Designing a nanobody against a response regulator

The target is a response regulator: MNHATAHARILLVEDNDAIRLMTTDILSDEGYTVVAAEDAEVALQQLQNLPVFDLLLSDICLPGMNGRDLADNARVLYPSLPIVFMTGFAGAASARKDFLASGMRLLTKPFTLRDLLDTVRTSL

The starting nanobody, numbered sequentially along its chain, is: QVQLQESGGGLVQAGGSLRLSCAASGRTISNYTMGWFRQAPGKEREFVATISWSGRVTYYTDSVKGRFTISRDNAKNTVYLQMNSLKPDDTAVYYCAALDESNIYFEPAENYDYWGQGTQVTVSS

Predicted structure:
């Protein structure tokens, strides 16, 4: 039983409706509180609301502001916020070693239910 | 093993309604995300609708939104597709399918492990 983080509050940023809905369902069923945003603009608005988030889970490829820019803005507000990027560019992501050294992690698409839950749990 | 059997297809006039049922046996479907696909003659099988194992998420292809409703009754081990305001373009064989338990990507047909044999829906002018 992973009880240490069962009530954690997650900001999910994903522009694909199907993936956003299913990911929200999986995380909510695990006991997390999920606030979902379809783009970076909505996500930035949500970051200003209380209560604060325990994890930012964001697609790197978002319309408008990319996920890295979103993460940088989030870190201005919350310098220690754990961040997980969902990416289909595992090769490009691996070339960003300094990206990972900043305490940000990657979840490679396509991912399984187990991959998602394990990554979230270990990032909290 | 999950075995799926569709029923409720038939001939209906445009503007009419049909309700498809998908009865499962072998295992309960309570842990499965379930989907409906359809295949018209000469076309590839296409995604129609899905409902998550929890029942909290439903998703529809654009052409059926507002007209079709997917639902599930886990006590009866059955999934339904209520089809209203039917159009001739809805004519197809409709398939019920169960998504691989580890997968969250429900639109590609290749992600589904178990399939029914299909039921014909024909919508006449």
């Amino acid at each position: 039983m992973n009880h240490a983080t069962a009530h954690a509050r997650i900001l999910l940023v994903e522009d694909n409706d199907a993936i956003r809905l299913m990911t929200t369902d999986i995380l909510s069923d695990e006991g997390y509180t999920v606030v979902a945003a379809e783009d970076a603009e909505v996500a930035l608005q949500q970051l200003q609301n209380l209560p604060v988030f325990d994890l930012l889970l964001s697609d790197i490829c978002l319309p408008g502001m990319n996920g890295r820019d979103l993460a940088d803005n989030a870190r201005v507000l919350y310098p220690s916020l754990p961040i997980v990027f969902m990416t289909g560019f595992a090769g490009a992501a691996s070339a960003r070693k300094d990206f990972l050294a900043s305490g940000m992690r990657l979840l490679t698409k396509p991912f399984t239910l187990r991959d998602l839950l394990d990554t979230v749990r270990t990032s909290l | 093993q999950v075995q799926l059997q569709e029923s409720g297809g038939g001939l209906v006039q445009a503007g009419g309604s049909l309700r498809l049922s998908c009865a499962a046996s072998g295992r309960t479907i309570s842990n499965y995300t379930m989907g409906w696909f359809r295949q018209a003659p000469g076309k590839e099988r296409e995604f129609v609708a899905t409902i998550s194992w929890s029942g909290r998420v439903t998703y529809y292809t654009d052409s059926v939104k507002g007209r079709f409703t997917i639902s599930r009754d886990n006590a009866k081990n059955t999934v339904y597709l209520q089809m209203n305001s039917l159009k001739p373009d809805d004519t197809a064989v409709y398939y019920c399918a169960a998504l691989d338990e580890s997968n969250i990507y429900f639109e590609p047909a290749e992600n589904y492990d178990y399939w029914g044999q299909g039921t014909q829906v024909t919508v006449s002018s």

All structures and changes in binding described here are computed predictions, and none has been checked by experiment.

What happens when the nanobody takes R56->Q/Y105->H, one mutation in CDR2 and one in CDR3?

Result: Predicted affinity falls sharply. In the starting design, R56 forms salt bridges with the target's D25 and D29, while Y105 rests against the target's I19, P110 and F111. The variant cannot be placed reliably on the target. Losing the positive charge, shrinking the ring or both could be responsible.

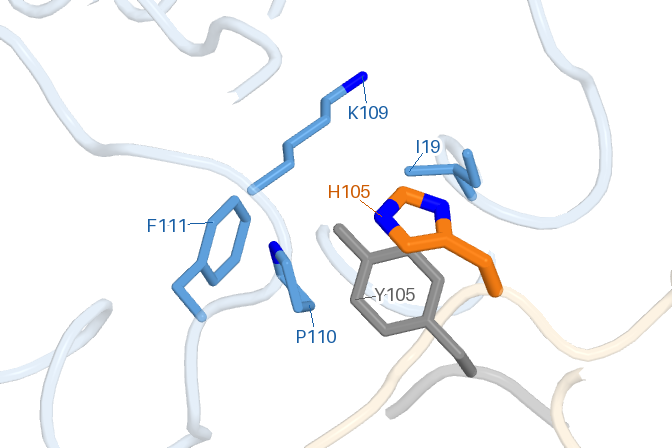
Y105->H near target residues I19, K109, P110 and F111, with the old side chain in gray, the new one in orange and the target's residues in blue. The close-ups each come from a single predicted structure, whose polar contacts are dashed; the text counts only contacts that most of the models share.

Again from the starting design, how does S54->N/Y105->F fare?

Result: Predicted binding is stronger, and this variant becomes the parent sequence, on which further mutations are made. F105 keeps the tyrosine's contacts and adds the target's K109. In CDR2, N54 only grazes the target's D25, which loses its hydrogen bonds from binder positions 52, 54 and 56. A more hydrophobic ring at 105 may outweigh those losses, but this round does not separate the two mutations.

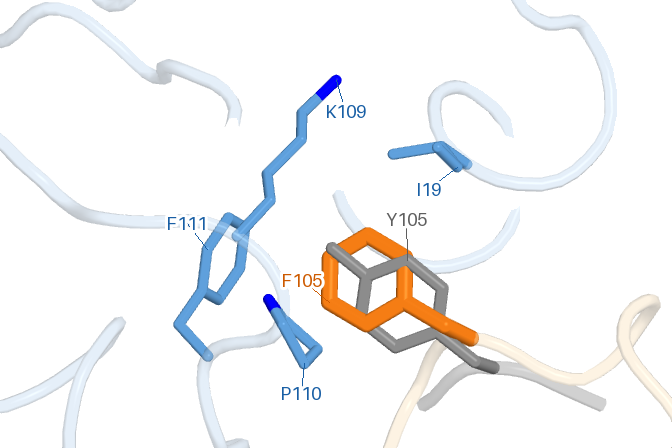
Y105->F beside target residues I19, K109, P110 and F111.

What does F105->S, which puts a small polar side chain at this CDR3 position, do?

Result: Predicted affinity is far lower. The phenylalanine spans the target's helical I19 and its loop from K109 to F111, and with serine no dependable binding arrangement emerges. Serine is probably too short and polar to cover this largely nonpolar patch.

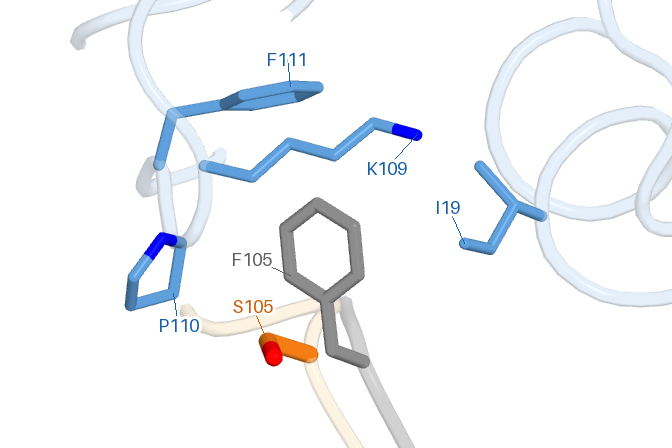
F105->S with target residues I19, K109, P110 and F111.

How do the neighboring CDR3 mutations I104->Y/F105->M compare with the parent sequence?

Result: Predicted binding is much weaker. In the parent sequence, I104 nestles among the target's M22, I26, F111 and L113, next to the patch that F105 covers. The variant's position is uncertain. Tyrosine may fit poorly among those hydrophobic residues, and flexible methionine may be a poor substitute for a flat ring.

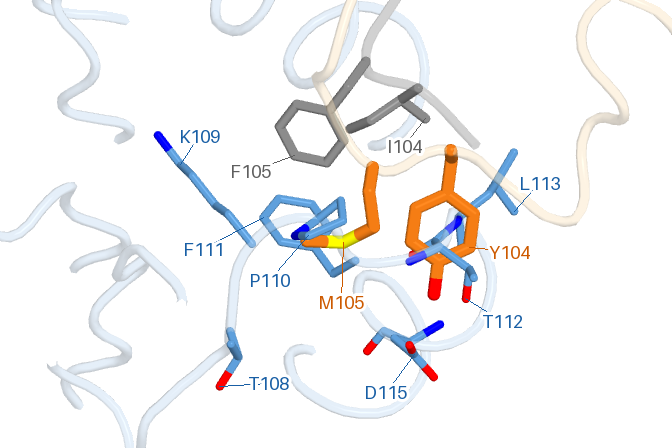
I104->Y/F105->M laid onto the parent sequence's pose, with target residues including K109, P110, F111 and L113.

What follows from reversing a charge in CDR3 with E101->K?

Result: Predicted affinity rises, and K101 joins the parent sequence. Both glutamate and lysine make only glancing contact with the target's L113, so direct contacts do not explain the gain. A longer-range electrostatic effect is possible, since the target is rich in acidic residues.

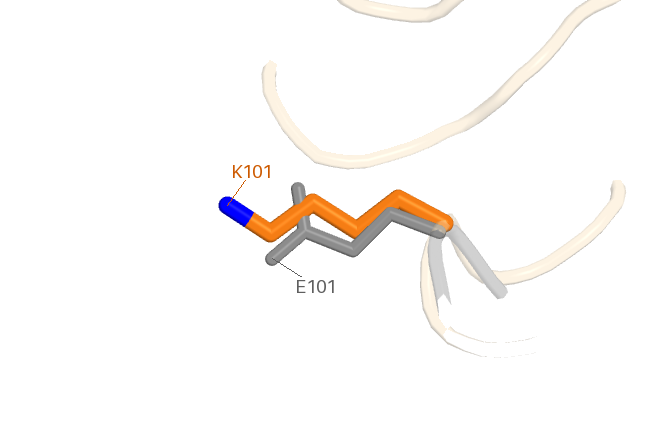
E101->K, with no target residue close enough to be drawn.

In CDR2, what is the effect of S52->Y?

Result: There is a large fall in predicted affinity. S52 sits against the target's M22. Tyrosine keeps that contact and also reaches the target's D25, but the binder's neighboring W53 loses its contacts with M22 and I26. The bulky ring seems to gain its place at the tryptophan's expense.

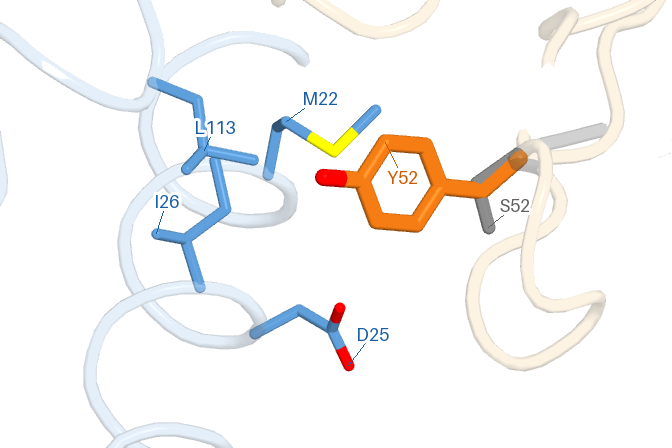
S52->Y among target residues M22, D25, I26 and L113.

What if CDR3 carries two adjacent tyrosines, through I104->Y/F105->Y?

Result: Predicted binding is far weaker. Y104 still meets the target's M22, I26 and F111 and adds a hydrogen bond to T23, but it gives up L113. Y105 loses the target's F111, and the binder's R56 no longer lies snugly against D29. The new hydrogen bond apparently cannot repay the lost packing. Tyrosine at 105 does reach F111 in the starting design, which casts suspicion on Y104 without isolating it.

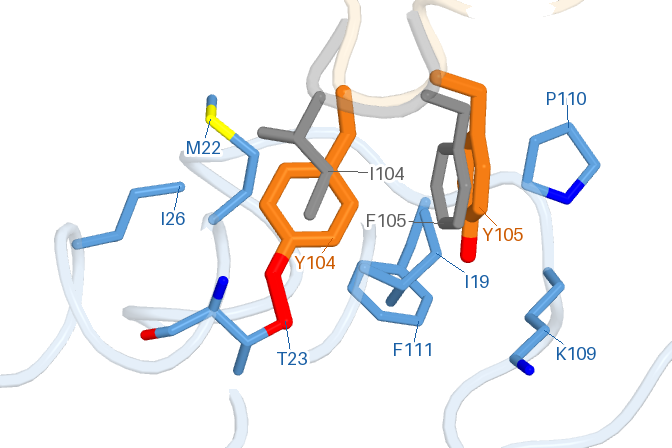
I104->Y/F105->Y with target residues I19, M22, T23, I26, K109, P110 and F111.

How does the single mutation F105->H turn out?

Result: Predicted affinity is lower. Histidine stays against the target's I19 and P110 and forms a hydrogen bond to the backbone of F111, but loses the phenylalanine's packing against K109 and F111. The setback is milder than with serine, suggesting that a smaller, more polar ring does part of the job.

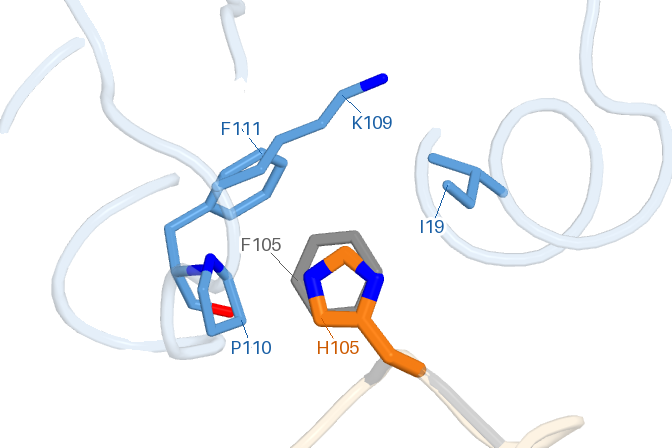
F105->H beside target residues I19, K109, P110 and F111.

One position further along CDR3, what does F106->G do?

Result: Predicted affinity falls steeply. F106 lies against A18 and M22 on the target's helix, and the glycine variant yields no trustworthy model of the complex. Removing the side chain probably uncovers this hydrophobic surface and may also make the loop more flexible.

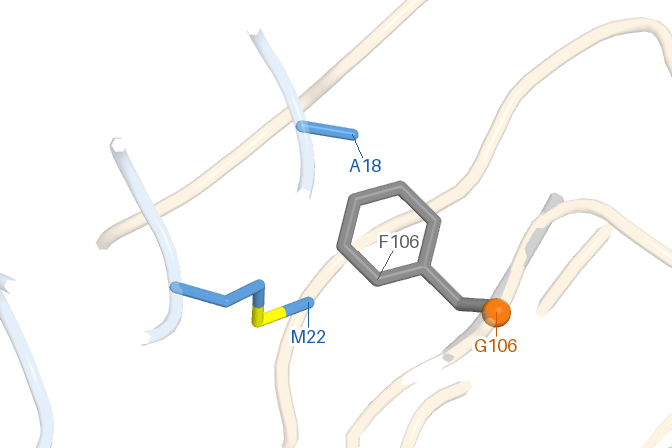
F106->G with target residues A18 and M22.

What comes of changing CDR2 and CDR3 together with V57->P/F106->L?

Result: This pair makes predicted binding much weaker. In the parent sequence, V57 touches the target's M22 and D25, and F106 touches A18 and M22. The variant's contacts are too uncertain to read. Proline could distort the CDR2 backbone or leucine could have an unsuitable shape, and neither is tested alone.

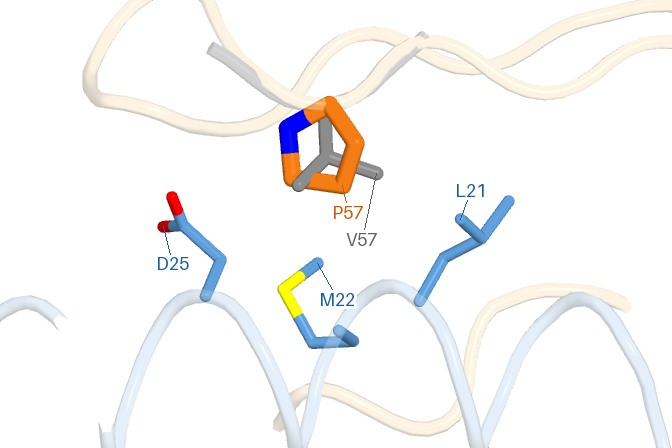
V57->P laid onto the parent sequence's pose, with target residues L21, M22 and D25.

How does proline behave in CDR3, as F105->P?

Result: Predicted affinity is much lower. The ring that covers the target's I19, K109, P110 and F111 is gone, and the nanobody has no well-defined placement. Although proline is nonpolar, it has little reach and constrains the backbone, either of which could account for the loss.

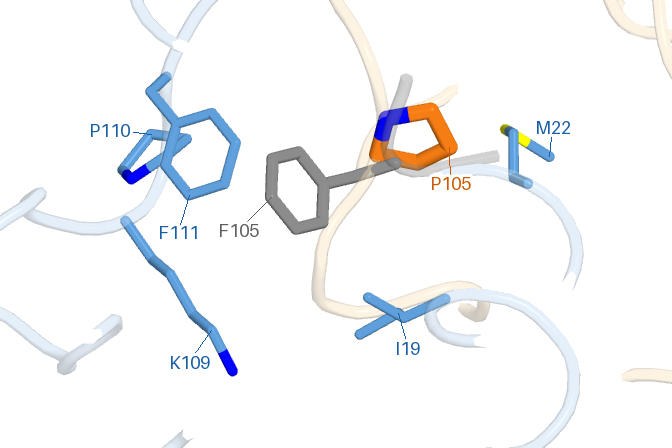
F105->P near target residues I19, M22, K109, P110 and F111.

What happens when R56->Y trades a charged CDR2 side chain for an aromatic one?

Result: Predicted binding becomes far weaker. Neutral tyrosine cannot reproduce the arginine's salt bridges to the target's D25 and D29, and the modeled complex is unreliable. Together with the first round, which also removes this arginine, the outcome suggests that a positive charge facing these aspartates helps anchor the nanobody.

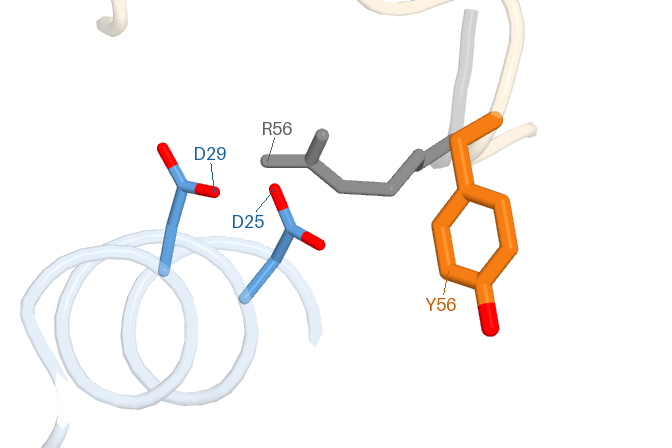
R56->Y laid onto the parent sequence's pose, with target residues D25 and D29.

What does F106->I, replacing a CDR3 ring with a branched side chain, bring?

Result: Predicted affinity is higher, so I106 is carried into the parent sequence. Isoleucine touches the target's A18 and M22, just as phenylalanine does, so the contacts alone do not explain the improvement. Set beside the glycine variant, it suggests that this position needs hydrophobic bulk but does not need a ring.

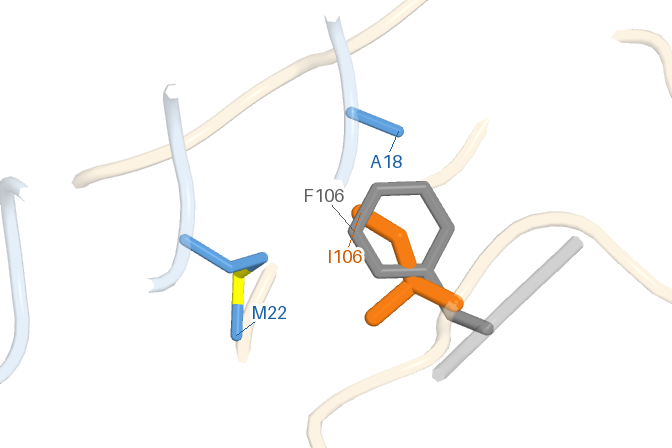
F106->I beside target residues A18 and M22.

How does a longer side chain in CDR3, from S102->M, affect the design?

Result: Predicted affinity is about the same, and the parent sequence keeps S102. Both residues form a backbone-to-backbone hydrogen bond with the target's L113. Methionine also leans against L113, to no clear benefit, so the backbone seems to make the main contribution here.

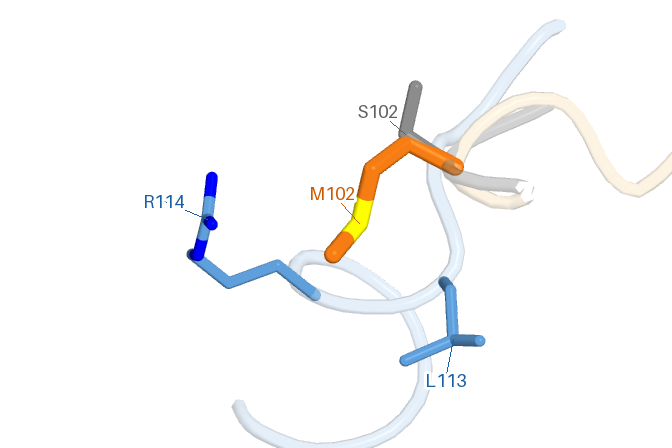
S102->M with target residues L113 and R114.

And what is the effect of adding a positive charge to CDR2 with Y59->R?

Result: Predicted binding is essentially unchanged, and Y59 stays. Tyrosine contacts the target's D17 and A18. Arginine keeps only A18 and forms no salt bridge with D17, while the binder's I106 loses its own contact with A18. These particular contacts appear to be dispensable, and a nearby acidic residue does not guarantee that a new positive charge will pair with it.

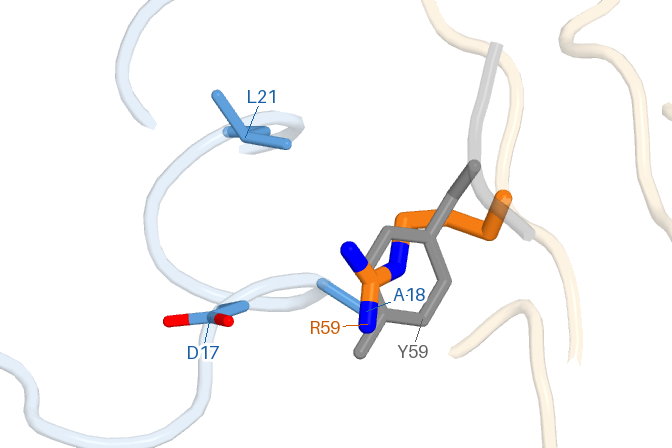
Y59->R near target residues D17, A18 and L21.

The best design overall carries S54->N/E101->K/Y105->F/F106->I, and its predicted binding is far stronger than that of the starting nanobody, with a confidently modeled interface. Its sequence is: QVQLQESGGGLVQAGGSLRLSCAASGRTISNYTMGWFRQAPGKEREFVATISWNGRVTYYTDSVKGRFTISRDNAKNTVYLQMNSLKPDDTAVYYCAALDKSNIFIEPAENYDYWGQGTQVTVSS

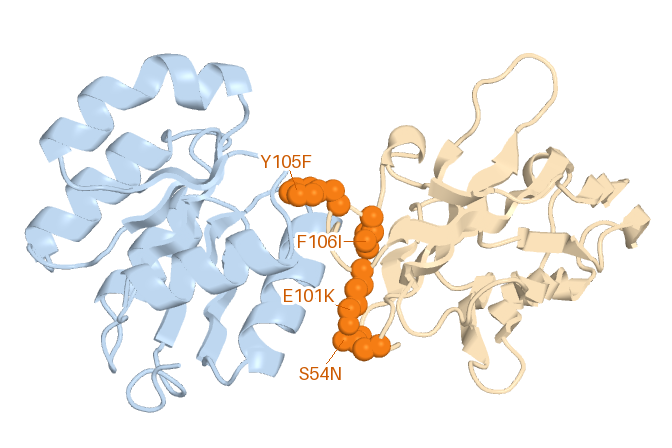
The whole final complex, with the target in pale blue, the binder in pale orange and the side chains that differ from the start as orange spheres.

Against this target, the predictions favor a hydrophobic stretch of CDR3 with closely matched shapes. The binder's I104 fits among the target's M22, I26, F111 and L113. At 105, phenylalanine is the preferred residue of those tried, spanning the target's I19 and its K109 to F111 loop. At 106, isoleucine covers the target's A18 and M22. Nearby, the backbone at 102 hydrogen bonds to the target's L113 with either serine or methionine, and lysine is favored over glutamate at 101 for reasons the contacts leave open.

In CDR2, the predictions favor arginine at 56, paired with the target's D25 and D29, and a small residue at 52 against the target's M22. In the final model, the binder's N54 hydrogen bonds to D25 and its V57 lies along the same helix, while position 59 accepts either tyrosine or arginine. The predictions argue against losing the charge at 56, crowding 52, putting serine, histidine or proline at 105, or removing the side chain at 106. Tyrosine at 104 and proline at 57 also look unfavorable, although each appears only alongside another mutation.